# A Nanobody Against an Archaeal Winged Helix-Turn-Helix Regulator

The target was a winged helix-turn-helix transcriptional regulator from Archaea.

Target sequence: MEKSLLVQFLGDTPFIRVVDFLIENSIFDYTKTELAENAGISRASLYNVWPVLEAYELVKASRKIGNTTLYKLNKENPVVQKLIELDLKISREFADVVVEGHKEEAVSA

Starting nanobody, numbered sequentially along the chain: QWQLVESGGGLVQAGGSLRLSCTASGFSLSGFYAGWYRQTAGNEREWVAFISKAGNTDYADSVKGRFTISRDNAKNTVYLQMNSLKPEDTAVYYCAARGKLAGSKPHWGQGTPVTVSS

The predicted pose of the binder on its target:
């Protein structure tokens, strides 16, 4: 599985994959099922990391459709703001860094 | 096939404003991070501003509060609004676009010169 620069830098864990997805898609909201699917993790893994996401207020409830709650990145949280800044700096500063054995030659059309 | 073309550069008096445009052809900018860089003769290319796919922005300290990066995905274009220009902003300005995947290489434009006279 190809990794974003943020996942490569901080580590490929369920927690970081969810954070990376939410930063990439910060204007949208999602169900928990959609978060797991889009982050490329199991529902069990999302369940295990969800208490941390909530405890540090990295996510917030956005709206409710029927009995289902949708969540989004909590951009008002200063911790989240720093995570977004880190993502931008890594994406800018280390654009050309290639980890040995993982060379990516082309930007997709 | 893939191109980034900058426009909007020119000569302007100190204190003035310019708006640079960067338009992509052959690919859609909507899936890309984009940035503005600048270069003076004999120096390394300097980062100016960066915008994520989701519209999150960051700026070099030297331009914060004066420059604004934005994107219009419907026009396949990224902008740099430059206000309160100073002679030290004189440079060739380059647009870049890149994917977020590790090892992705950026696309660069050919540059648009900006001269700020005192």
């Amino acid at each position: 599985m190809e990794k974003s620069l943020l996942v490569q830098f901080l580590g490929d864990t369920p927690f970081i994959r969810v954070v990376d997805f939410l930063i990439e898609n910060s204007i949208f909201d999602y169900t928990k099922t959609e978060l797991a699917e889009n982050a490329g993790i199991s529902r069990a893994s999302l369940y295990n990391v969800w208490p941390v996401l909530e405890a540090y207020e990295l996510v917030k409830a956005s709206r409710k459709i029927g009995n289902t709650t949708l969540y989004k990145l909590n951009k008002e949280n200063p911790v989240v703001q720093k995570l977004i800044e880190l993502d931008l700096k890594i994406s800018r500063e280390f654009a050309d860094v290639v980890v040995e054995g993982h060379k990516e030659e082309a930007v997709s059309a | 096939q893939w191109q980034l073309v900058e426009s909007g550069g020119g000569l302007v008096q100190a204190g003035g404003s310019l708006r640079l445009s960067c338009t992509a052809s052959g690919f859609s900018l909507s899936g890309f991070y984009a940035g503005w860089y600048r270069q003076t003769a004999g120096n390394e290319r300097e980062w100016v501003a960066f915008i994520s796919k989701a519209g999150n922005t960051d700026y070099a300290d030297s331009v914060k509060g004066r420059f604004t990066i934005s994107r219009d995905n419907a026009k396949n274009t990224v902008y740099l609004q430059m206000n309160s220009l100073k002679p030290e902003d004189t440079a060739v300005y380059y647009c870049a676009a890149r994917g977020k995947l590790a090892g992705s290489k950026p696309h660069w434009g050919q540059g648009t010169p900006v001269t700020v006279s005192s």

All structures and binding effects described here were predicted from computer models of the interface, not measured.

## The CDR1 and CDR3 loops

The first variant combined F32D/S104R. In the binder's CDR1, Phe32 had no consistent contact with the target, while Ser104 in CDR3 only grazed target Ala95. Predicted affinity decreased, and the starting design remained the current lead. The variant could not be placed reliably on the target, so no contacts showed which new charge was responsible.

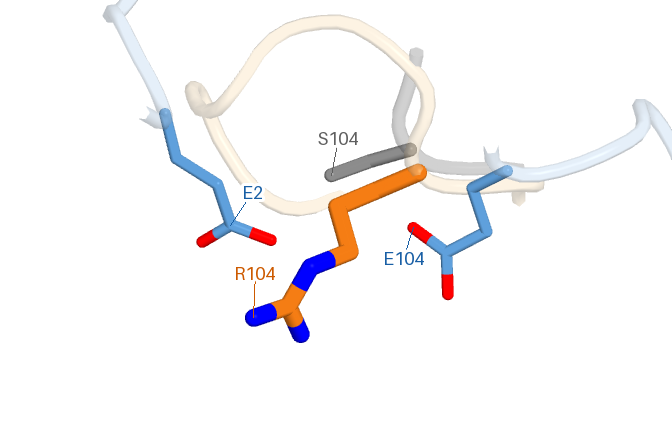
The S104R swap with target Glu2 and Glu104, showing the old side chain in gray, the new one in orange and target residues in blue. In every panel, a dashed line is a polar contact in that particular model; the description keeps to bonds found in a majority of the models.

Next came Y33W/L101Y. Binder Tyr33 hydrogen-bonded to target Glu24 and Asp87 and rested against Ser91, while binder Leu101 lay against target Glu2. The pair was expected to hurt binding and was dropped. No dependable binding geometry emerged, possibly because tryptophan is bulkier than tyrosine and lacks the hydroxyl that suited those two acidic partners.

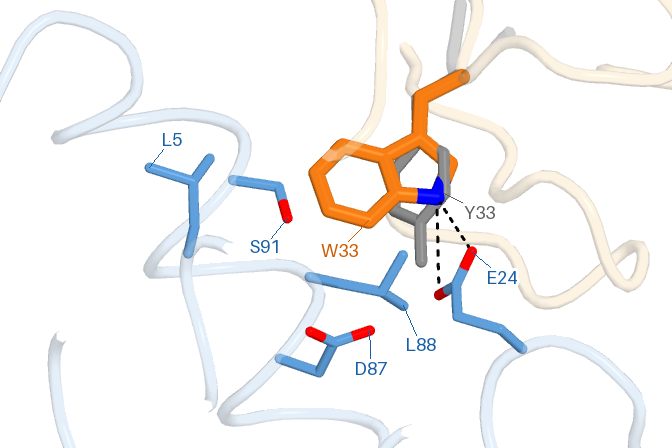
The Y33W swap with target Glu24, Asp87, Leu88 and Ser91.

L101Y was then tried alone, again replacing the leucine beside target Glu2. Predicted affinity was essentially unchanged, and the swap was not kept. The tyrosine reached target Lys3 as well as Glu2, to no evident benefit. Its neutrality pointed to Trp33 as the likelier liability in the preceding pair.

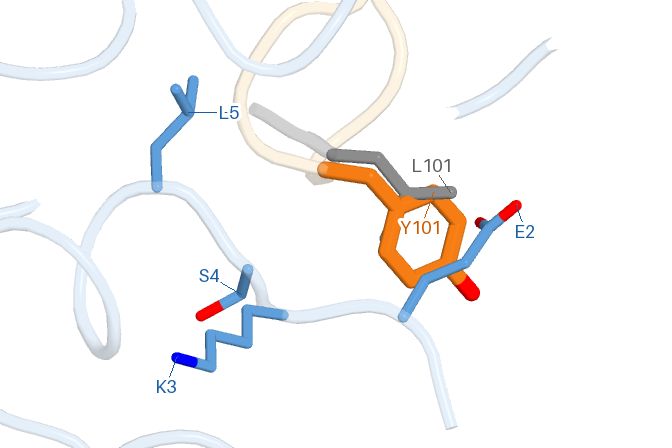
The L101Y swap beside target Glu2, Lys3, Ser4 and Leu5.

## The Lys75 patch and the target's N-terminal segment

N56Y/G103E altered two loops. Asn56 in CDR2 hydrogen-bonded to target Lys75 and touched Ile84, whereas Gly103 in CDR3 only brushed target Val97 and Val98. Predicted affinity fell, so neither swap was retained. The modelled complex was too uncertain to interpret, although replacing a flexible glycine with a charged residue beside two valines could plausibly be costly.

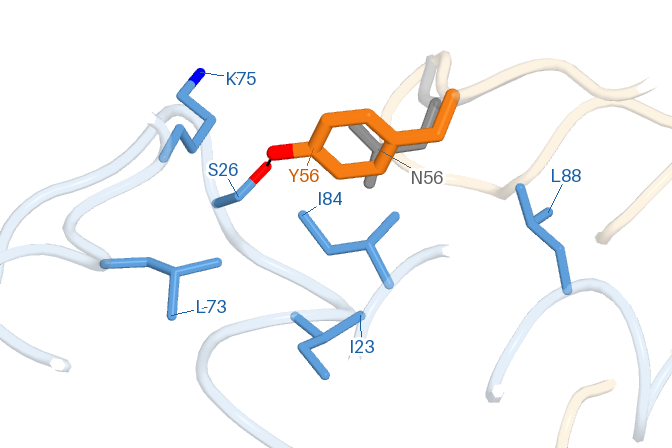
The N56Y swap among target Ile23, Ser26, Lys75, Ile84 and Leu88.

A102V enlarged a CDR3 alanine that made a main-chain hydrogen bond with target Lys3 and sat against Gln8. Predicted affinity increased, and this variant became the current lead. Val102 preserved the hydrogen bond and nestled against target Lys3, Leu5, Gln8 and Val98. Elsewhere, binder Asn56 reached target Leu88, and binder Arg98 formed a salt bridge with target Asp96. The branched side chain probably filled space that alanine had left open between the target's N-terminal segment and Val98.

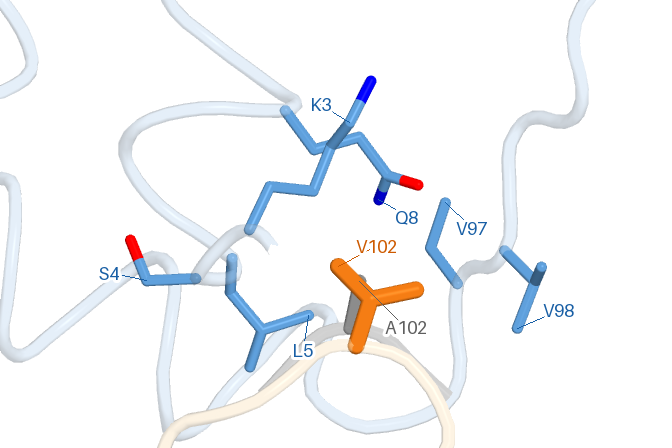
The A102V swap with target Lys3, Leu5, Gln8 and Val98.

N56L/V102L put leucine in place of both that valine and the asparagine contacting target Lys75, Ile84 and Leu88. A large decrease in predicted affinity followed, and the current lead stood. No credible bound arrangement was found. Leucine may have been too long at position 102, or a poor exchange for the hydrogen bond at 56, but the two effects could not be separated.

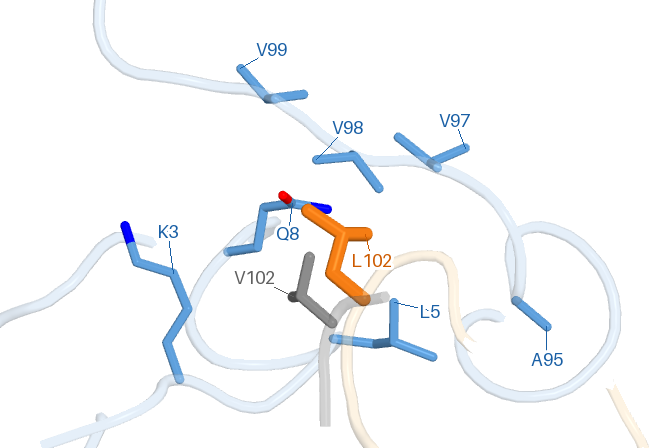
The V102L swap, overlaid on the earlier design's pose, with target Lys3, Leu5, Gln8 and Val98.

Y33W/N56F exchanged the binder's Tyr33, then bonded to target Asp87 and touching Ser91, along with Asn56, the partner of target Lys75. Predicted binding stayed about level, and the variant was set aside. Phe56 gave up the hydrogen bond but spread across target Ile23, Ser26, Lys75, Ile84 and Leu88, while Trp33 kept only Ser91. Binder Ala54 gained contact with target Glu24, and binder Asp58 lost its salt bridge to target Lys89. A gain at position 56 may have offset a loss at 33.

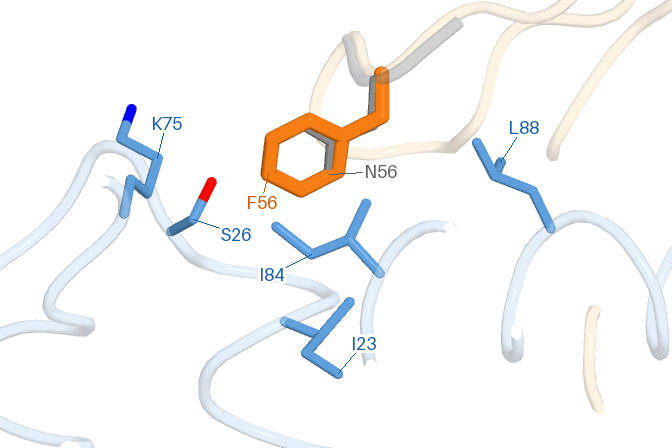
The N56F swap with target Ile23, Ser26, Lys75, Ile84 and Leu88.

In T57I/V102E, the outgoing threonine skimmed target Leu88, and the valine lay among target Lys3, Leu5, Gln8 and Val98. These swaps were expected to hurt and were discarded. Ile57 remained as peripheral as threonine. Glu102 held the main-chain bond to target Lys3 and added hydrogen bonds to target His102 and the backbone of Val99, but no longer fitted closely against Lys3 or Leu5. Binder Arg98 lost its salt bridge to target Asp96, while binder Lys53 gained one to target Glu24. The new polar bonds perhaps failed to repay the cost of stripping water from a carboxylate.

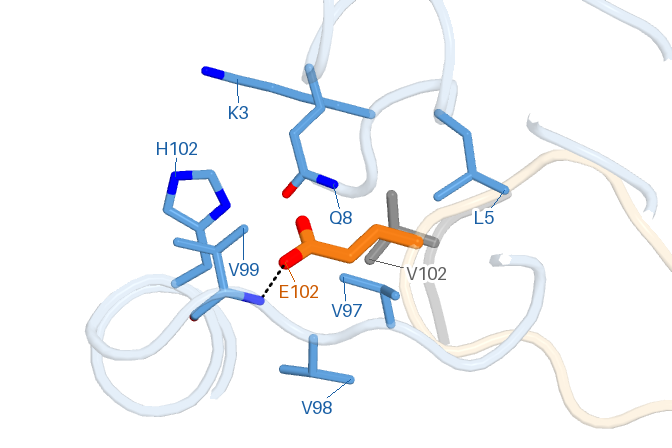
The V102E swap with target Lys3, Gln8, Val98, Val99 and His102.

S28T/N56F paired a swap at CDR1 Ser28, which had no lasting target contact, with replacement of the asparagine beside target Lys75, Ile84 and Leu88. Predicted affinity rose, and both swaps joined Val102 in the current lead. Thr28 found no steady partner either, whereas Phe56 again covered target Ile23, Ser26, Lys75, Ile84 and Leu88. Although neither swap was tested alone, a plausible reading was that this largely nonpolar patch suited a phenyl ring better than a small amide.

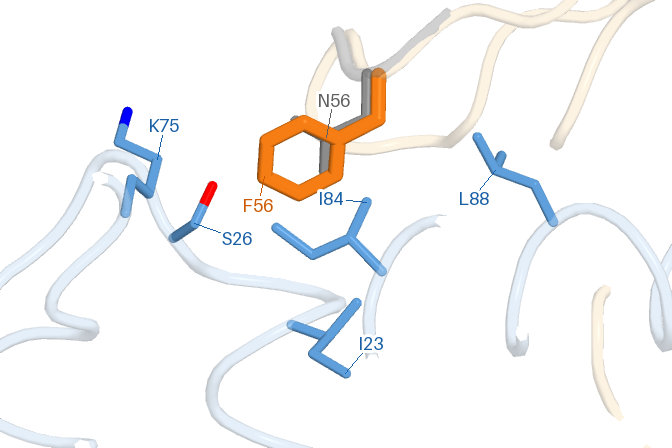
The N56F swap amid target Ile23, Ser26, Lys75, Ile84 and Leu88.

## The Asp87 to Arg92 helix face and the CDR3 tip

F50Y/L101Y changed CDR2 Phe50, which lay along target Leu88, Ser91 and Arg92, and the leucine next to target Glu2. The combination was expected to help and became the current lead. Tyr50 retained Ser91 and Arg92, and Tyr101 retained Glu2. Binder Tyr33 now pressed against target Asp87 and Leu88, and binder Lys100 against Asp87, while binder Phe56, Lys100 and Val102 lost touch with target Leu88, Ser4 and Leu5, respectively. Neither new hydroxyl made a hydrogen bond to the target, so the benefit may have come from a subtle reseating of the interface.

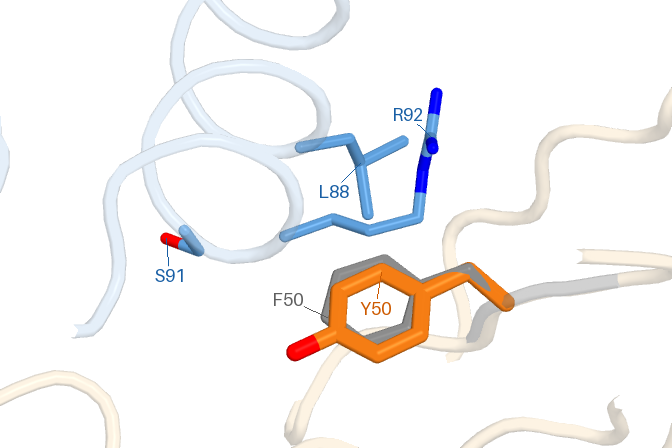
The F50Y swap alongside target Leu88, Ser91 and Arg92.

Y33L removed the binder tyrosine that hydrogen-bonded to target Glu24 and Asp87 and leaned on Asp87, Leu88 and Ser91. The swap decreased predicted affinity, so tyrosine stayed. Leu33 made only glancing contact with Leu88 and Ser91, and binder Tyr50 also slipped away from Ser91. Hydrophobicity alone apparently could not substitute for the reach of the ring and its hydroxyl.

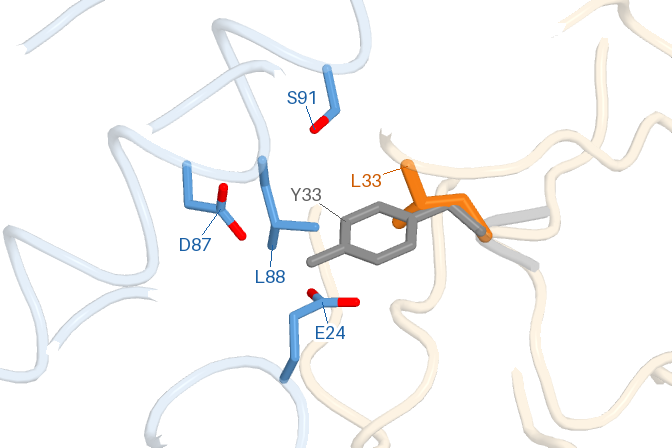
The Y33L swap with target Glu24, Asp87, Leu88 and Ser91.

Y101L/V102A restored the original CDR3. Tyr101 had been touching target Glu2, and Val102 target Lys3, Gln8 and Val98. Predicted affinity dropped sharply, and the reversal was rejected. Leu101 still met Glu2, and Ala102 kept the main-chain bond but otherwise rested only on target Leu5. Binder Lys100 traded close contact with target Asp87 for Ser4, and new hydrogen bonds from binder Tyr50 and Gly103 to the target backbone did not compensate. Given the earlier single swaps, losing valine was probably the main cause.

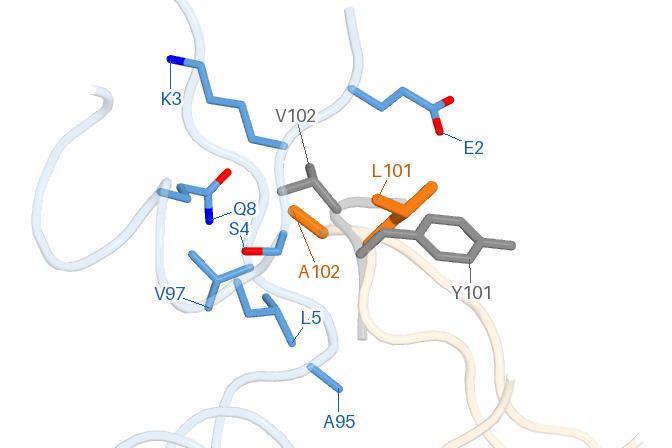
The Y101L/V102A swaps with target Glu2, Lys3, Leu5 and Gln8.

D58L replaced the CDR2 aspartate that formed a salt bridge with target Lys89. This was expected to hurt binding and was not adopted. Leu58 settled against target Leu88 and Lys89, while binder Tyr33 fitted less closely against target Asp87. The charge pair seemed to be worth more than the nonpolar contact that replaced it.

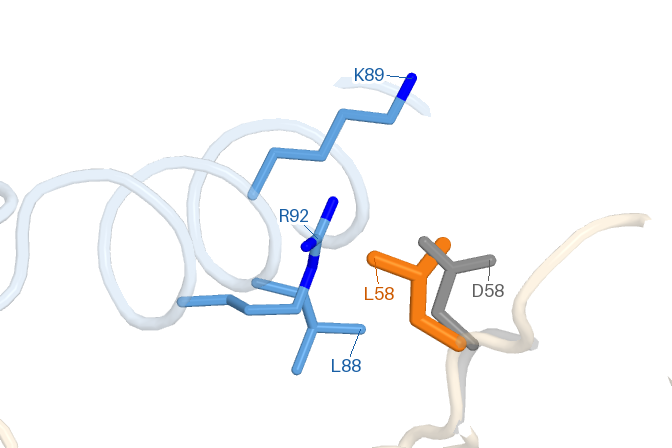
The D58L swap near target Leu88, Lys89 and Arg92.

S52D/Y101R introduced charges at binder Ser52, in faint contact with target Leu88, and at Tyr101, beside target Glu2. Predicted affinity decreased greatly, leaving the current lead in place. The variant had no trustworthy placement, so the cause remained unclear. Arginine might in principle pair with Glu2, but an aspartate near Leu88 could have been hard to accommodate.

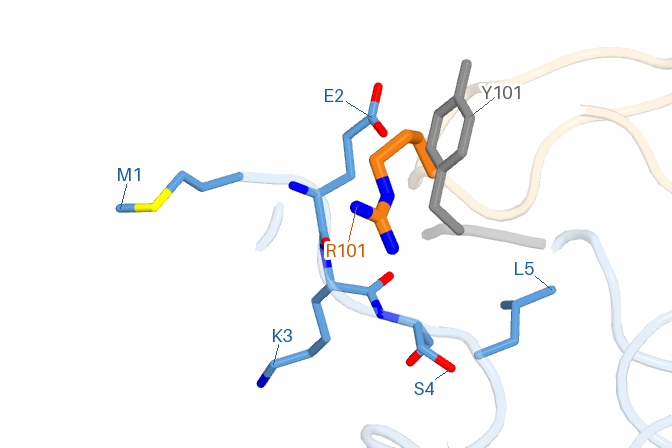
The Y101R swap, overlaid on the earlier design's pose, with target residues Met1 through Leu5.

Y33R/Y50W changed both binder tyrosines on the helix face, with Tyr33 bonded to target Glu24 and Asp87 and Tyr50 lying against target Ser91 and Arg92. The pair was expected to hurt severely and went no further. Its contacts could not be assigned with confidence. Arginine may have competed with binder Lys100 for the same acidic residues, or tryptophan may have crowded the helix.

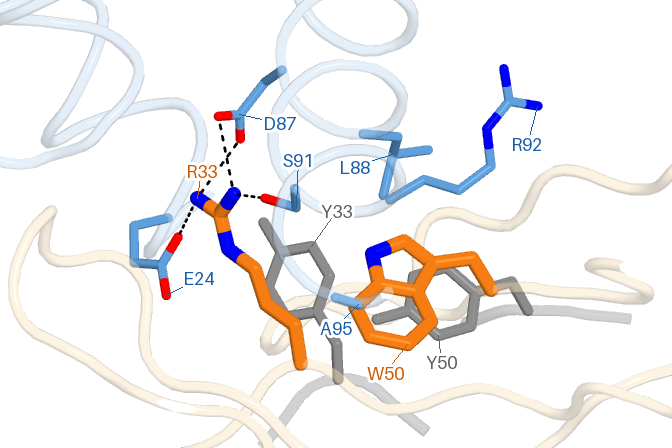
The Y33R/Y50W swaps with target Glu24, Asp87, Ser91 and Arg92.

Y33D/Y50F replaced the same two tyrosines, starting from the same contacts. The loss in predicted affinity was large, and both tyrosines were kept. Asp33 scarcely reached target Ser91, while Phe50 touched Leu88, Ser91 and Arg92. Despite added contacts elsewhere, binder Lys100 lost its main-chain bond to target Leu5 and its salt bridge to Asp20, and binder Asp58 parted from target Lys89. Repulsion between Asp33 and target Glu24 and Asp87 was a likely contributor, though the swap at 50 may have shared the cost.

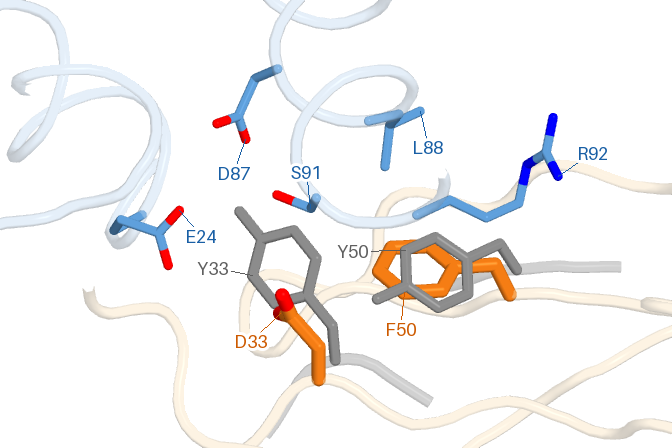
The Y33D/Y50F swaps with target Glu24, Asp87, Leu88, Ser91 and Arg92.

## The interface as a whole

The best design was the one produced by F50Y/L101Y, carrying S28T/F50Y/N56F/L101Y/A102V in all. Its predicted affinity was far higher than that of the starting nanobody, and its interface was modelled with confidence.

Final sequence: QWQLVESGGGLVQAGGSLRLSCTASGFTLSGFYAGWYRQTAGNEREWVAYISKAGFTDYADSVKGRFTISRDNAKNTVYLQMNSLKPEDTAVYYCAARGKYVGSKPHWGQGTPVTVSS

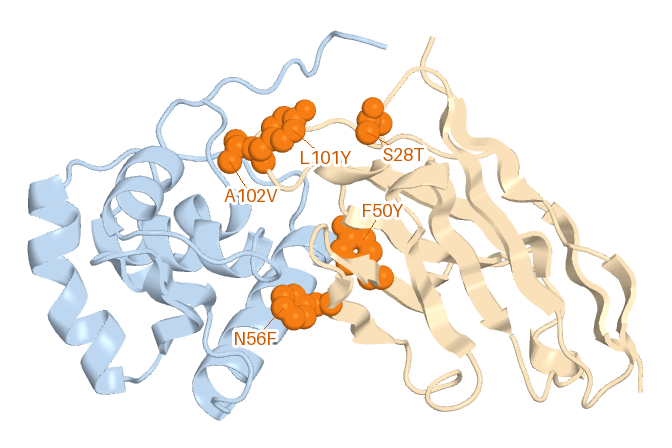
The whole final complex, with the target in pale blue, the binder in pale orange and the side chains that differ from the start as orange spheres.

The predictions favored a binder that met the target's acidic cluster with hydrogen-bond donors and a well-placed positive charge. Binder Tyr33 bonded to target Glu24 and Asp87, and binder Lys100 paired with both and with Asp20. Further salt bridges joined binder Asp58 to target Lys89 and binder Arg98 to target Asp96, while framework Trp47 lay against target Arg92. Trp47, Arg98 and Lys100 were never varied, so their importance rested on contacts alone.

Around these polar anchors, the predictions favored phenylalanine at binder position 56 for the patch by target Ile84, and a compact, branched valine at 102, where CDR3 ran backbone to backbone with the target's N-terminal segment. Tyrosines at 50 and 101 were favored as a pair, and Thr28 had no visible role. The clearest things to avoid were leucine in place of Tyr33 or Asp58 and alanine in place of Val102. Variants with new charges at 33, 52, 102 or 103, or with leucine at 102, were also expected to bind more weakly, although each carried a second swap.